Mutating a minibinder against a Sphingobacterium WG repeat-containing protein

The target was a WG repeat-containing protein from Sphingobacterium, with this sequence: MKLATALTLFCLLGQSAFAQEEESTEIEIVQESSDIELGEGFIAYHDSSTFNYGLKTSDGQIITQPIYSSIGEYIDGCFIVVNEDYLSGIIDVNANPLVELSYDELLYDATVKAYIYNKEGKAGLMSKNGKPLWNVSYSSLAPFIDNYAVFSTEDRYGLVDQSGHVVVPANYESIMQFDSKYYVVLSGQHMQVYNLKDQSLIIGDYQYLFLSFIDDLFIASKDGLSYGYVNGNGETVIPFQYSFAGQFIDGVASVIKTGEEEMININPKGEELKNSQNY

The minibinder began as this sequence: MAENRERARRILERLARKPPEELDEEDLEDLKFLAALEAIAAGEPHPDFEPEDGHEFLRELFKLGPREFFKVLQYIQDFERGYIRLRRRR

Folding the sequences together gives this model.
């Protein structure tokens, strides 16, 4: 996920945008276009005096005056709009309001094809017409990754499914997905790993516990100083003997033994590899 | 190399203390830098960085306390997905 996402993000964020910022040595004075293409022949046109945007078609037909601080991309016949008071709403292609400018935040979530809303401390999913899709709301809701999203209640975090049902109770100070099977959770000064398939925490409680990219093998430290590798049954597979322990790429991880400076390579059993390569 | 490690260290310390509503355009540039280092640490080649840059990034990241560690990783993840929204004061 992170590998593919990182590569996609560099391409999407504009190899050309990055390239223009770094490679536009000849025309540094070229101002970036104030107009933003929204898709399907719609444009957010900029008013430099107010810094607001209006909506027009690509052939120049004005749909709204510049009254929005932002206009989102075209999605299913509508646009998320934000006013100067930072309230969000939704308009259709003719600028008819579908959702009033009264939400603190709106975000389209393509995974569930719905809008994540935040209004007056309540978050959930709604349709483009403002109809709640769940009978419950939470304090916050993150975008969905596959079947689940992180939600919060009273500053505690858990997981909810696409139907709005709690899968992991909001017991954690923080929770983060790293792949489709494991979530890393924070409680106090301790990290744990939650296995979604088994609906349970792996055995063990460490100050640091992180994915190694080998199934059922985790980078762990009891004190944040000495690192090793453990499995989900609480067994130490590779002793806590490193000041740095890396993730496995093609079966090889880079580590530094405590008290040394040389980076060496190991296999998933902790055996040193004689012909190490710089990663 | 030493320059990239020091740059990463300063960015990590600053972002660890910065609430999401205070993120600005400079932070996005810094997150782009950190995301590149994370990708190298995950084994992806990069024209401007060496594998050691990714390892040094991870070493600095692991020096953060658990709360700061989660916060910064969440920023990087949100950046990679395009989910960071900059807030402008009125």
């Amino acid at each position: 996920m992170k590998l593919a996402t990182a590569l996609t993000l560099f391409c999407l964020l504009g190899q050309s945008a990055f390239a223009q910022e770094e490679e536009s040595t000849e025309i540094e004075i070229v101002q970036e276009s104030s107009d933003i293409e929204l898709g399907e022949g719609f444009i957010a046109y900029h008013d430099s005096s107010t810094f607001n945007y209006g909506l027009k078609t690509s052939d120049g037909q004005i749909i709204t005056q510049p009254i929005y601080s932002s206009i989102g991309e075209y999605i299913d016949g509508c646009f998320i709009v934000v006013n100067e008071d930072y309230l969000s709403g939704i308009i259709d292609v003719n600028a008819n309001p579908l959702v009033e400018l009264s939400y603190d935040e709106l975000l389209y979530d393509a995974t569930v094809k719905a809008y994540i809303y935040n209004k007056e401390g309540k978050a959930g999913l709604m349709s483009k017409n403002g109809k709640p899709l769940w009978n419950v709301s939470y304090s916050s809701l993150a975008p969905f990754i596959d079947n689940y999203a992180v939600f919060s209640t009273e500053d505690r975090y858990g997981l909810v499914d696409q139907s709005g049902h709690v899968v992991v109770p909001a017991n954690y100070e923080s929770i983060m997905q790293f792949d489709s099977k494991y979530y890393v959770v924070l409680s106090g000064q301790h990290m744990q790993v939650y296995n979604l398939k088994d609906q349970s925490l792996i055995i063990g409680d460490y100050q640091y516990l992180f994915l190694s990219f080998i199934d059922d093998l985790f980078i762990a430290s009891k004190d944040g100083l000495s690192y090793g590798y453990v499995n989900g049954n609480g067994e130490t597979v590779i002793p806590f003997q490193y000041s740095f322990a890396g993730q496995f790429i093609d079966g090889v991880a880079s580590v530094i033994k405590t008290g040394e400076e040389e980076m060496i390579n190991i296999n998933p059993k902790g055996e040193e590899l004689k012909n190490s390569q710089n990663y | 190399m030493a320059e990239n490690r020091e740059r990463a260290r300063r960015i990590l310390e600053r972002l660890a203390r910065k609430p999401p509503e205070e993120l600005d355009e400079e932070d996005l540039e810094d997150l782009k830098f950190l995301a590149a280092l994370e990708a190298i640490a995950a084994g992806e080649p990069h024209p401007d960085f060496e594998p050691e840059d990714g390892h040094e990034f991870l070493r600095e990241l692991f020096k953060l306390g658990p709360r700061e560690f989660f916060k910064v990783l969440q920023y990087i993840q949100d950046f990679e997905r395009g989910y960071i929204r900059l807030r402008r004061r009125r």

Every structure here was predicted, and every binding outcome was computed from those models, not measured.

The first design carried the binder mutations L73Y and R88H, and the pair was predicted to be tolerated. In helix 4, the tyrosine lay against target M176, F178 and F210 just as the leucine had, suggesting that this hydrophobic patch had room for a ring. The loop histidine still touched target Y86 but lost the backbone hydrogen bond to it. With no clear gain, the starting design remained the parent sequence.

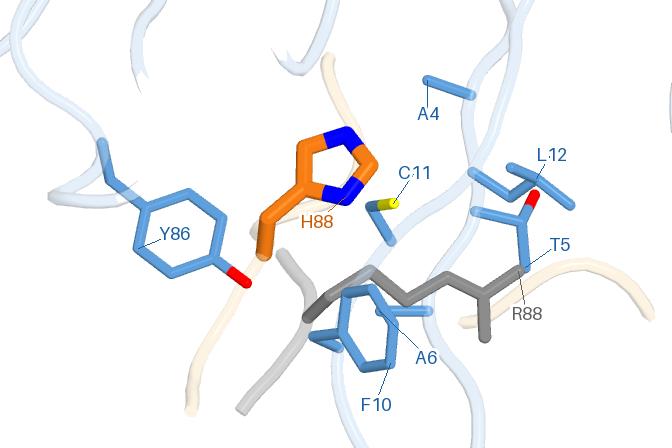
R88H is shown near target Y86, with the old side chain in gray, the new one in orange and target residues in blue. Each close-up shows one of several predicted models, with close polar atoms joined by dashes; only those that persist from model to model count as bonds in the text.

Next came E44S, R67A and Y83R, a combination predicted to be damaging. R67 in helix 4 had formed a salt bridge with target E173 and rested on target L186, whereas alanine only grazed L186. Arginine at loop position 83 gave up most of the tyrosine's contact with target P143, and position 44 had no stable contact either way. Either loss could have been responsible.

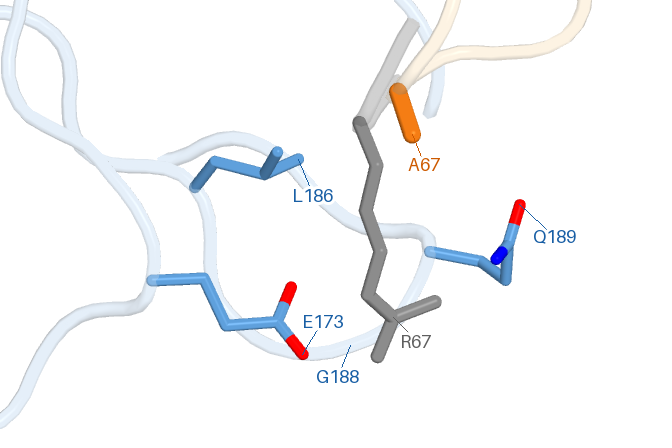
R67A is shown with target E173, L186, G188 and Q189.

A42D, F79R and R90Y together were predicted to be severely damaging, and the binder could no longer be placed reliably. In the parent sequence, A42 had only brushed target I249, R90 had only brushed target Y86, and F79 had made no lasting contact, so lost contacts explained little. New charges in helices 2 and 4 may have disturbed the binder's own fold.

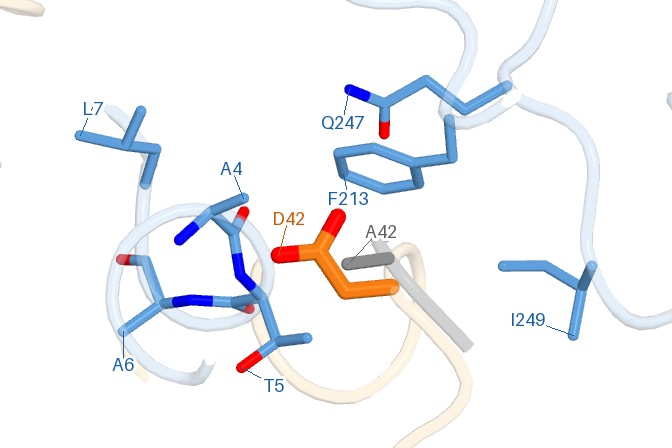
A42D appears beside target F213, Q247 and I249.

The design with K32L and A42F, both in helix 2, was predicted to be damaging. Yet the leucine reached target A19, where the lysine had no regular partner, and the phenylalanine settled against target F213 and I249. The binder shifted, and its H55 left target F244 as its F62 moved onto it. The contacts gave no clear reason for the result, but extra hydrophobic contact was evidently no guarantee of improvement.

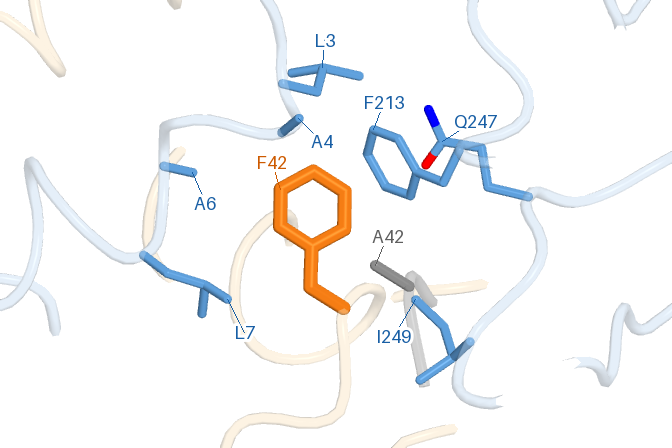
A42F is drawn with target F213, Q247 and I249.

For A41P, R59N and L64K, the predicted effect was damaging. In helix 3, R59 had lain on target F244, while the shorter asparagine only skimmed target S243. Position 64 lost its backbone hydrogen bond to target Y208, although binder F62 gained one. The proline hardly reached target F244 and, lacking a backbone amide hydrogen, may have strained helix 2.

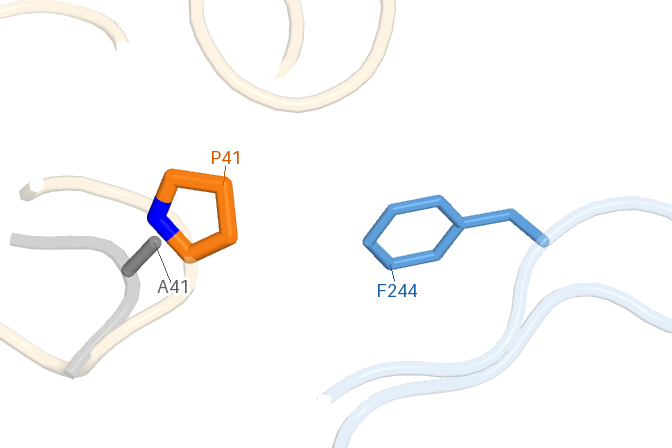
A41P is shown next to target F244.

Combining L64R, F69I and L73N was predicted to be highly damaging, leaving no trustworthy model of the complex. L64 had hydrogen-bonded through its backbone to target Y208, F69 had covered target M191 and F210, and L73 had met target M176, F178 and F210. Since tyrosine had been tolerated at 73, a small polar asparagine plausibly suited this greasy surface less well, though the other two mutations could have mattered as much.

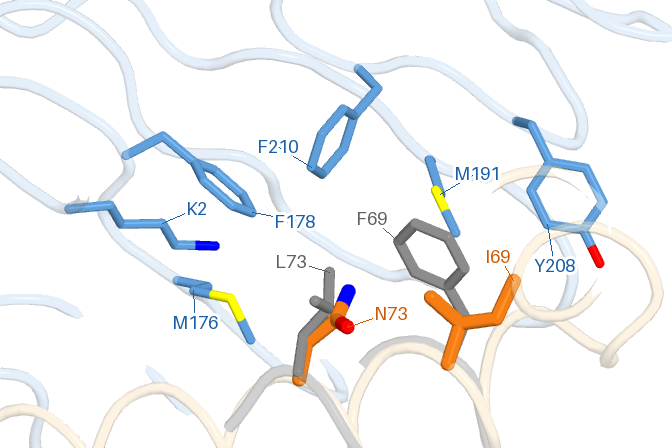
F69I and L73N are laid onto the parent sequence's pose, beside target M176, F178, M191 and F210.

Two mutations in the binder's tail, R85A and R90Q, were predicted to be tolerated. Position 85 traded a faint contact with target E105 and L106 for a faint one with target T25, and position 90 lost its light touch on target Y86. Neither arginine seemed to contribute much in this pose. The parent sequence was still the starting design.

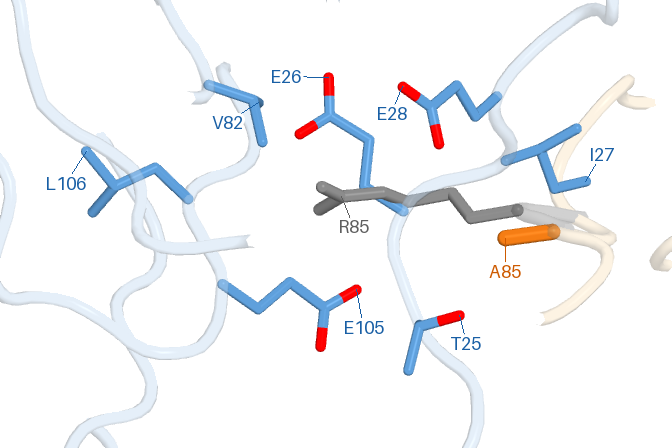
R85A is shown among target T25, E105 and L106.

P51S, L58E and R67Y made up the following design, which was predicted to be damaging. Positions 51 and 58 kept their respective target partners, Y279 and F244, but a carboxylate now sat against the F244 ring, probably a poor substitute for leucine. Y67 touched target E173, L186 and Q189 and hydrogen-bonded to E173, yet a neutral tyrosine could not reproduce the arginine's salt bridge.

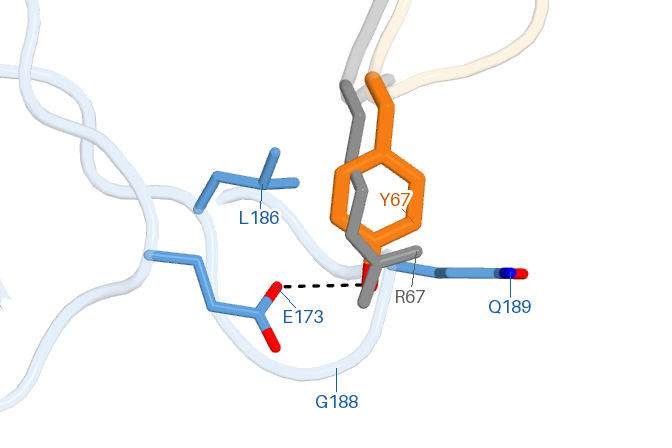
R67Y appears with target E173, L186 and Q189.

R59Y and P66M came next and were predicted to be advantageous. Where R59 in helix 3 had touched only target F244, the tyrosine spread across F244, I256 and M263. Where P66 in helix 4 had touched only target Q189, the methionine also reached L186 and M191. Binder H55 meanwhile moved from target F244 and Y279 to I249, V252 and A253. Both new side chains probably buried more hydrophobic surface, though their contributions could not be separated. This design became the parent sequence.

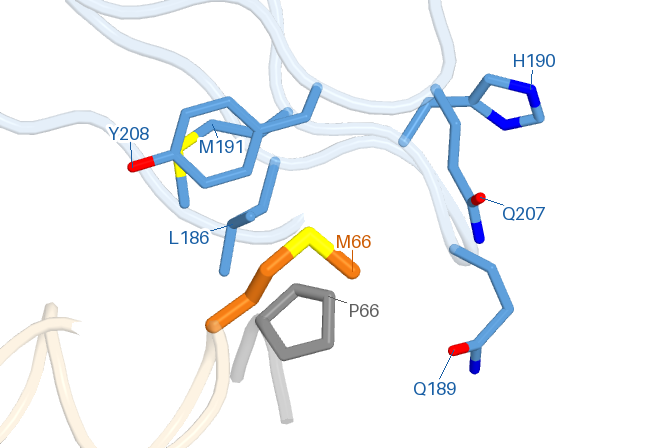
P66M is drawn with target L186, Q189, H190 and M191.

On that background, E52L, F62Y and R87K were predicted to be strongly damaging, and no dependable binding pose emerged. E52 had scarcely reached target Y279 and R87 had no consistent partner, but F62 in helix 3 had nestled against target Y227 and F244. An added hydroxyl may have fitted badly between those rings, although this design did not isolate it.

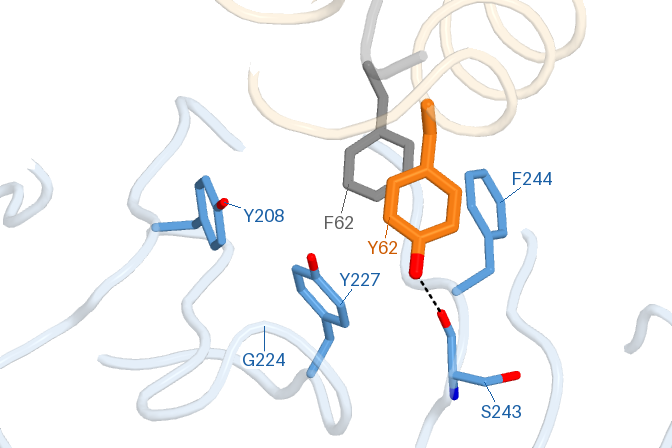
F62Y is shown with target Y208, Y227 and F244.

The trio A2S, E38Q and Y83W was predicted to be advantageous. Position 2 stayed out of the interface, and Q38 in helix 2 made a glancing contact with target F213, where the glutamate had held none. In the loop, Y83 had leaned on target L107 and P143, while the tryptophan lay over P143 and I145, a nonpolar spot that may have suited its larger ring. Nearby, binder Q77 gained target M176, and binder R81 left target P143 and moved its hydrogen bond from the backbone of target F144 to that of Q177. All three mutations were carried into the new parent sequence.

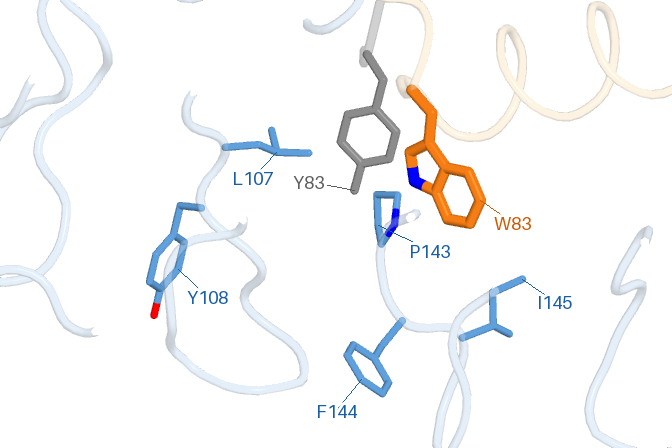
Y83W appears beside target L107, P143 and I145.

With R67Q, Q77G and E80K, all in helix 4, the predicted effect was severely damaging, and the binder's position became uncertain. R67 had paired with target E173 and hydrogen-bonded to the backbone of target G188, Q77 had rested on target M176 and F178, and E80 had no persistent contact. Glutamine removed the charge needed for the salt bridge, while glycine removed a contacting side chain and may have loosened the helix.

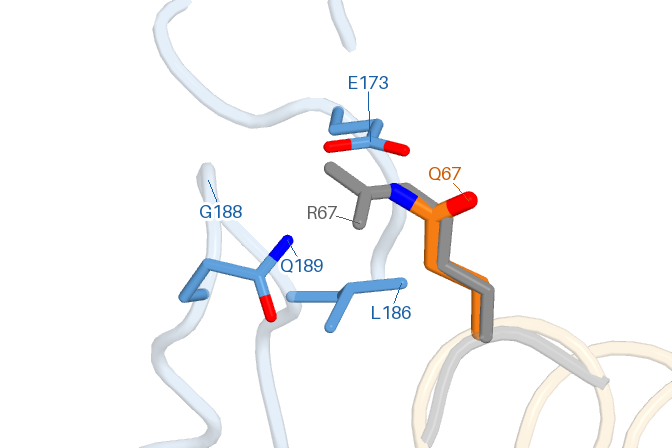
R67Q is laid onto the parent sequence's pose, near target E173, L186 and G188.

Another design paired Y59V with R85L and was predicted to be very damaging. Valine kept target F244 but lost I256 and M263, and binder H55 slipped off target I249, V252 and A253. R85 by now formed a salt bridge with target E105, which leucine merely brushed. That bridge had been absent when R85A was tolerated, so the arginine may have gained importance, or the smaller side chain at 59 may have done most of the harm.

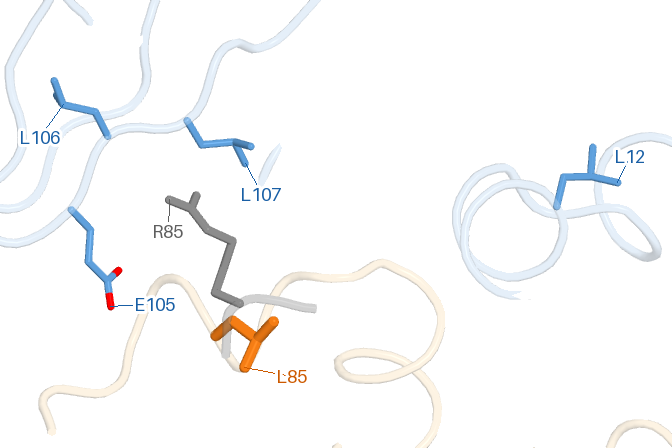
R85L is shown with target E105, L106 and L107.

F62E together with R81N was predicted to be highly damaging. The glutamate kept target F244 but lost Y227, the asparagine lost the arginine's hydrogen bond to the backbone of target Q177, and the binder adopted a different pose. A charge probably suited the aromatic site poorly, and asparagine was likely too short to reach the target.

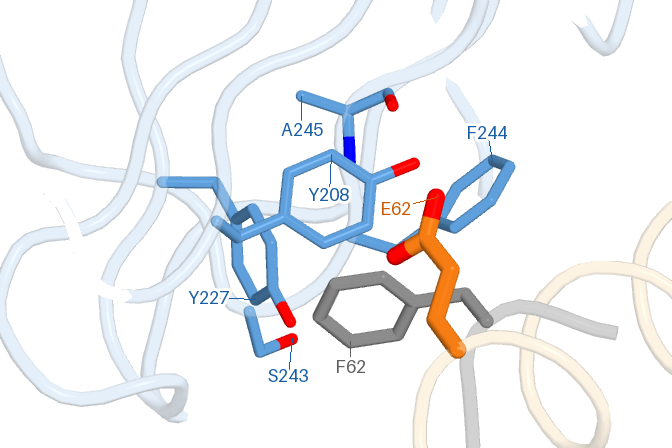
F62E is drawn with target Y208, Y227 and F244.

The best design overall carried A2S, E38Q, R59Y, P66M and Y83W, a set predicted to be strongly advantageous relative to the start. Its sequence was: MSENRERARRILERLARKPPEELDEEDLEDLKFLAALQAIAAGEPHPDFEPEDGHEFLYELFKLGMREFFKVLQYIQDFERGWIRLRRRR

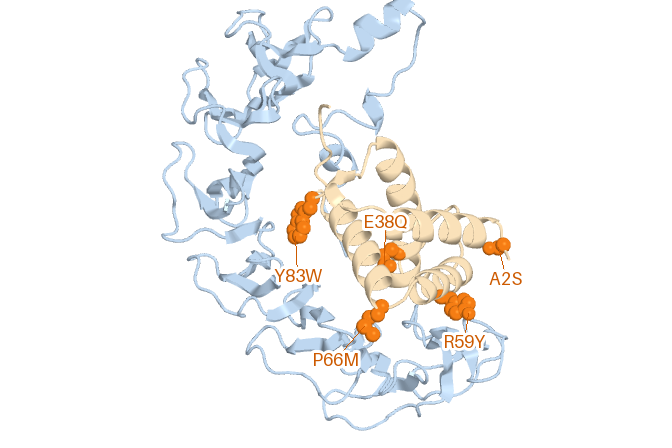
The whole final complex is shown with the target in pale blue, the binder in pale orange and the side chains that differ from the start as orange spheres.

So what did this target want from a binder? The predictions favored a broad hydrophobic face on helix 4. Binder F70, which was never varied, sat on the target strands spanning S174 to M176 and V184 to L186. Around it, the models favored a flexible nonpolar M66 against target L186 and M191, an aromatic F69 against target M191 and F210, and leucine or tyrosine at 73, with binder Q74 and Q77 also covering target M176. On helix 3 they favored rings: Y59 over target F244, I256 and M263, F62 against target Y227 and F244, and H55 beside target I249 with a hydrogen bond to target S254.

At the edges, the predictions favored a large aromatic at binder position 83 over target P143 and I145, and arginines at 67, 81 and 85 to reach target E173, the Q177 backbone and E105, respectively. The binder's tail lay on target Y86 and tolerated some change at 88 and 90.

The predictions went against every design that replaced R67 or F62, shortened the side chain at 59, or put a charge at the hydrophobic positions 42, 58, 64 or 79. Designs with a bulky ring at 42, or a new proline or glycine in a helix, also fared poorly. Because mutations always came in groups, each of these single-position preferences remained an inference.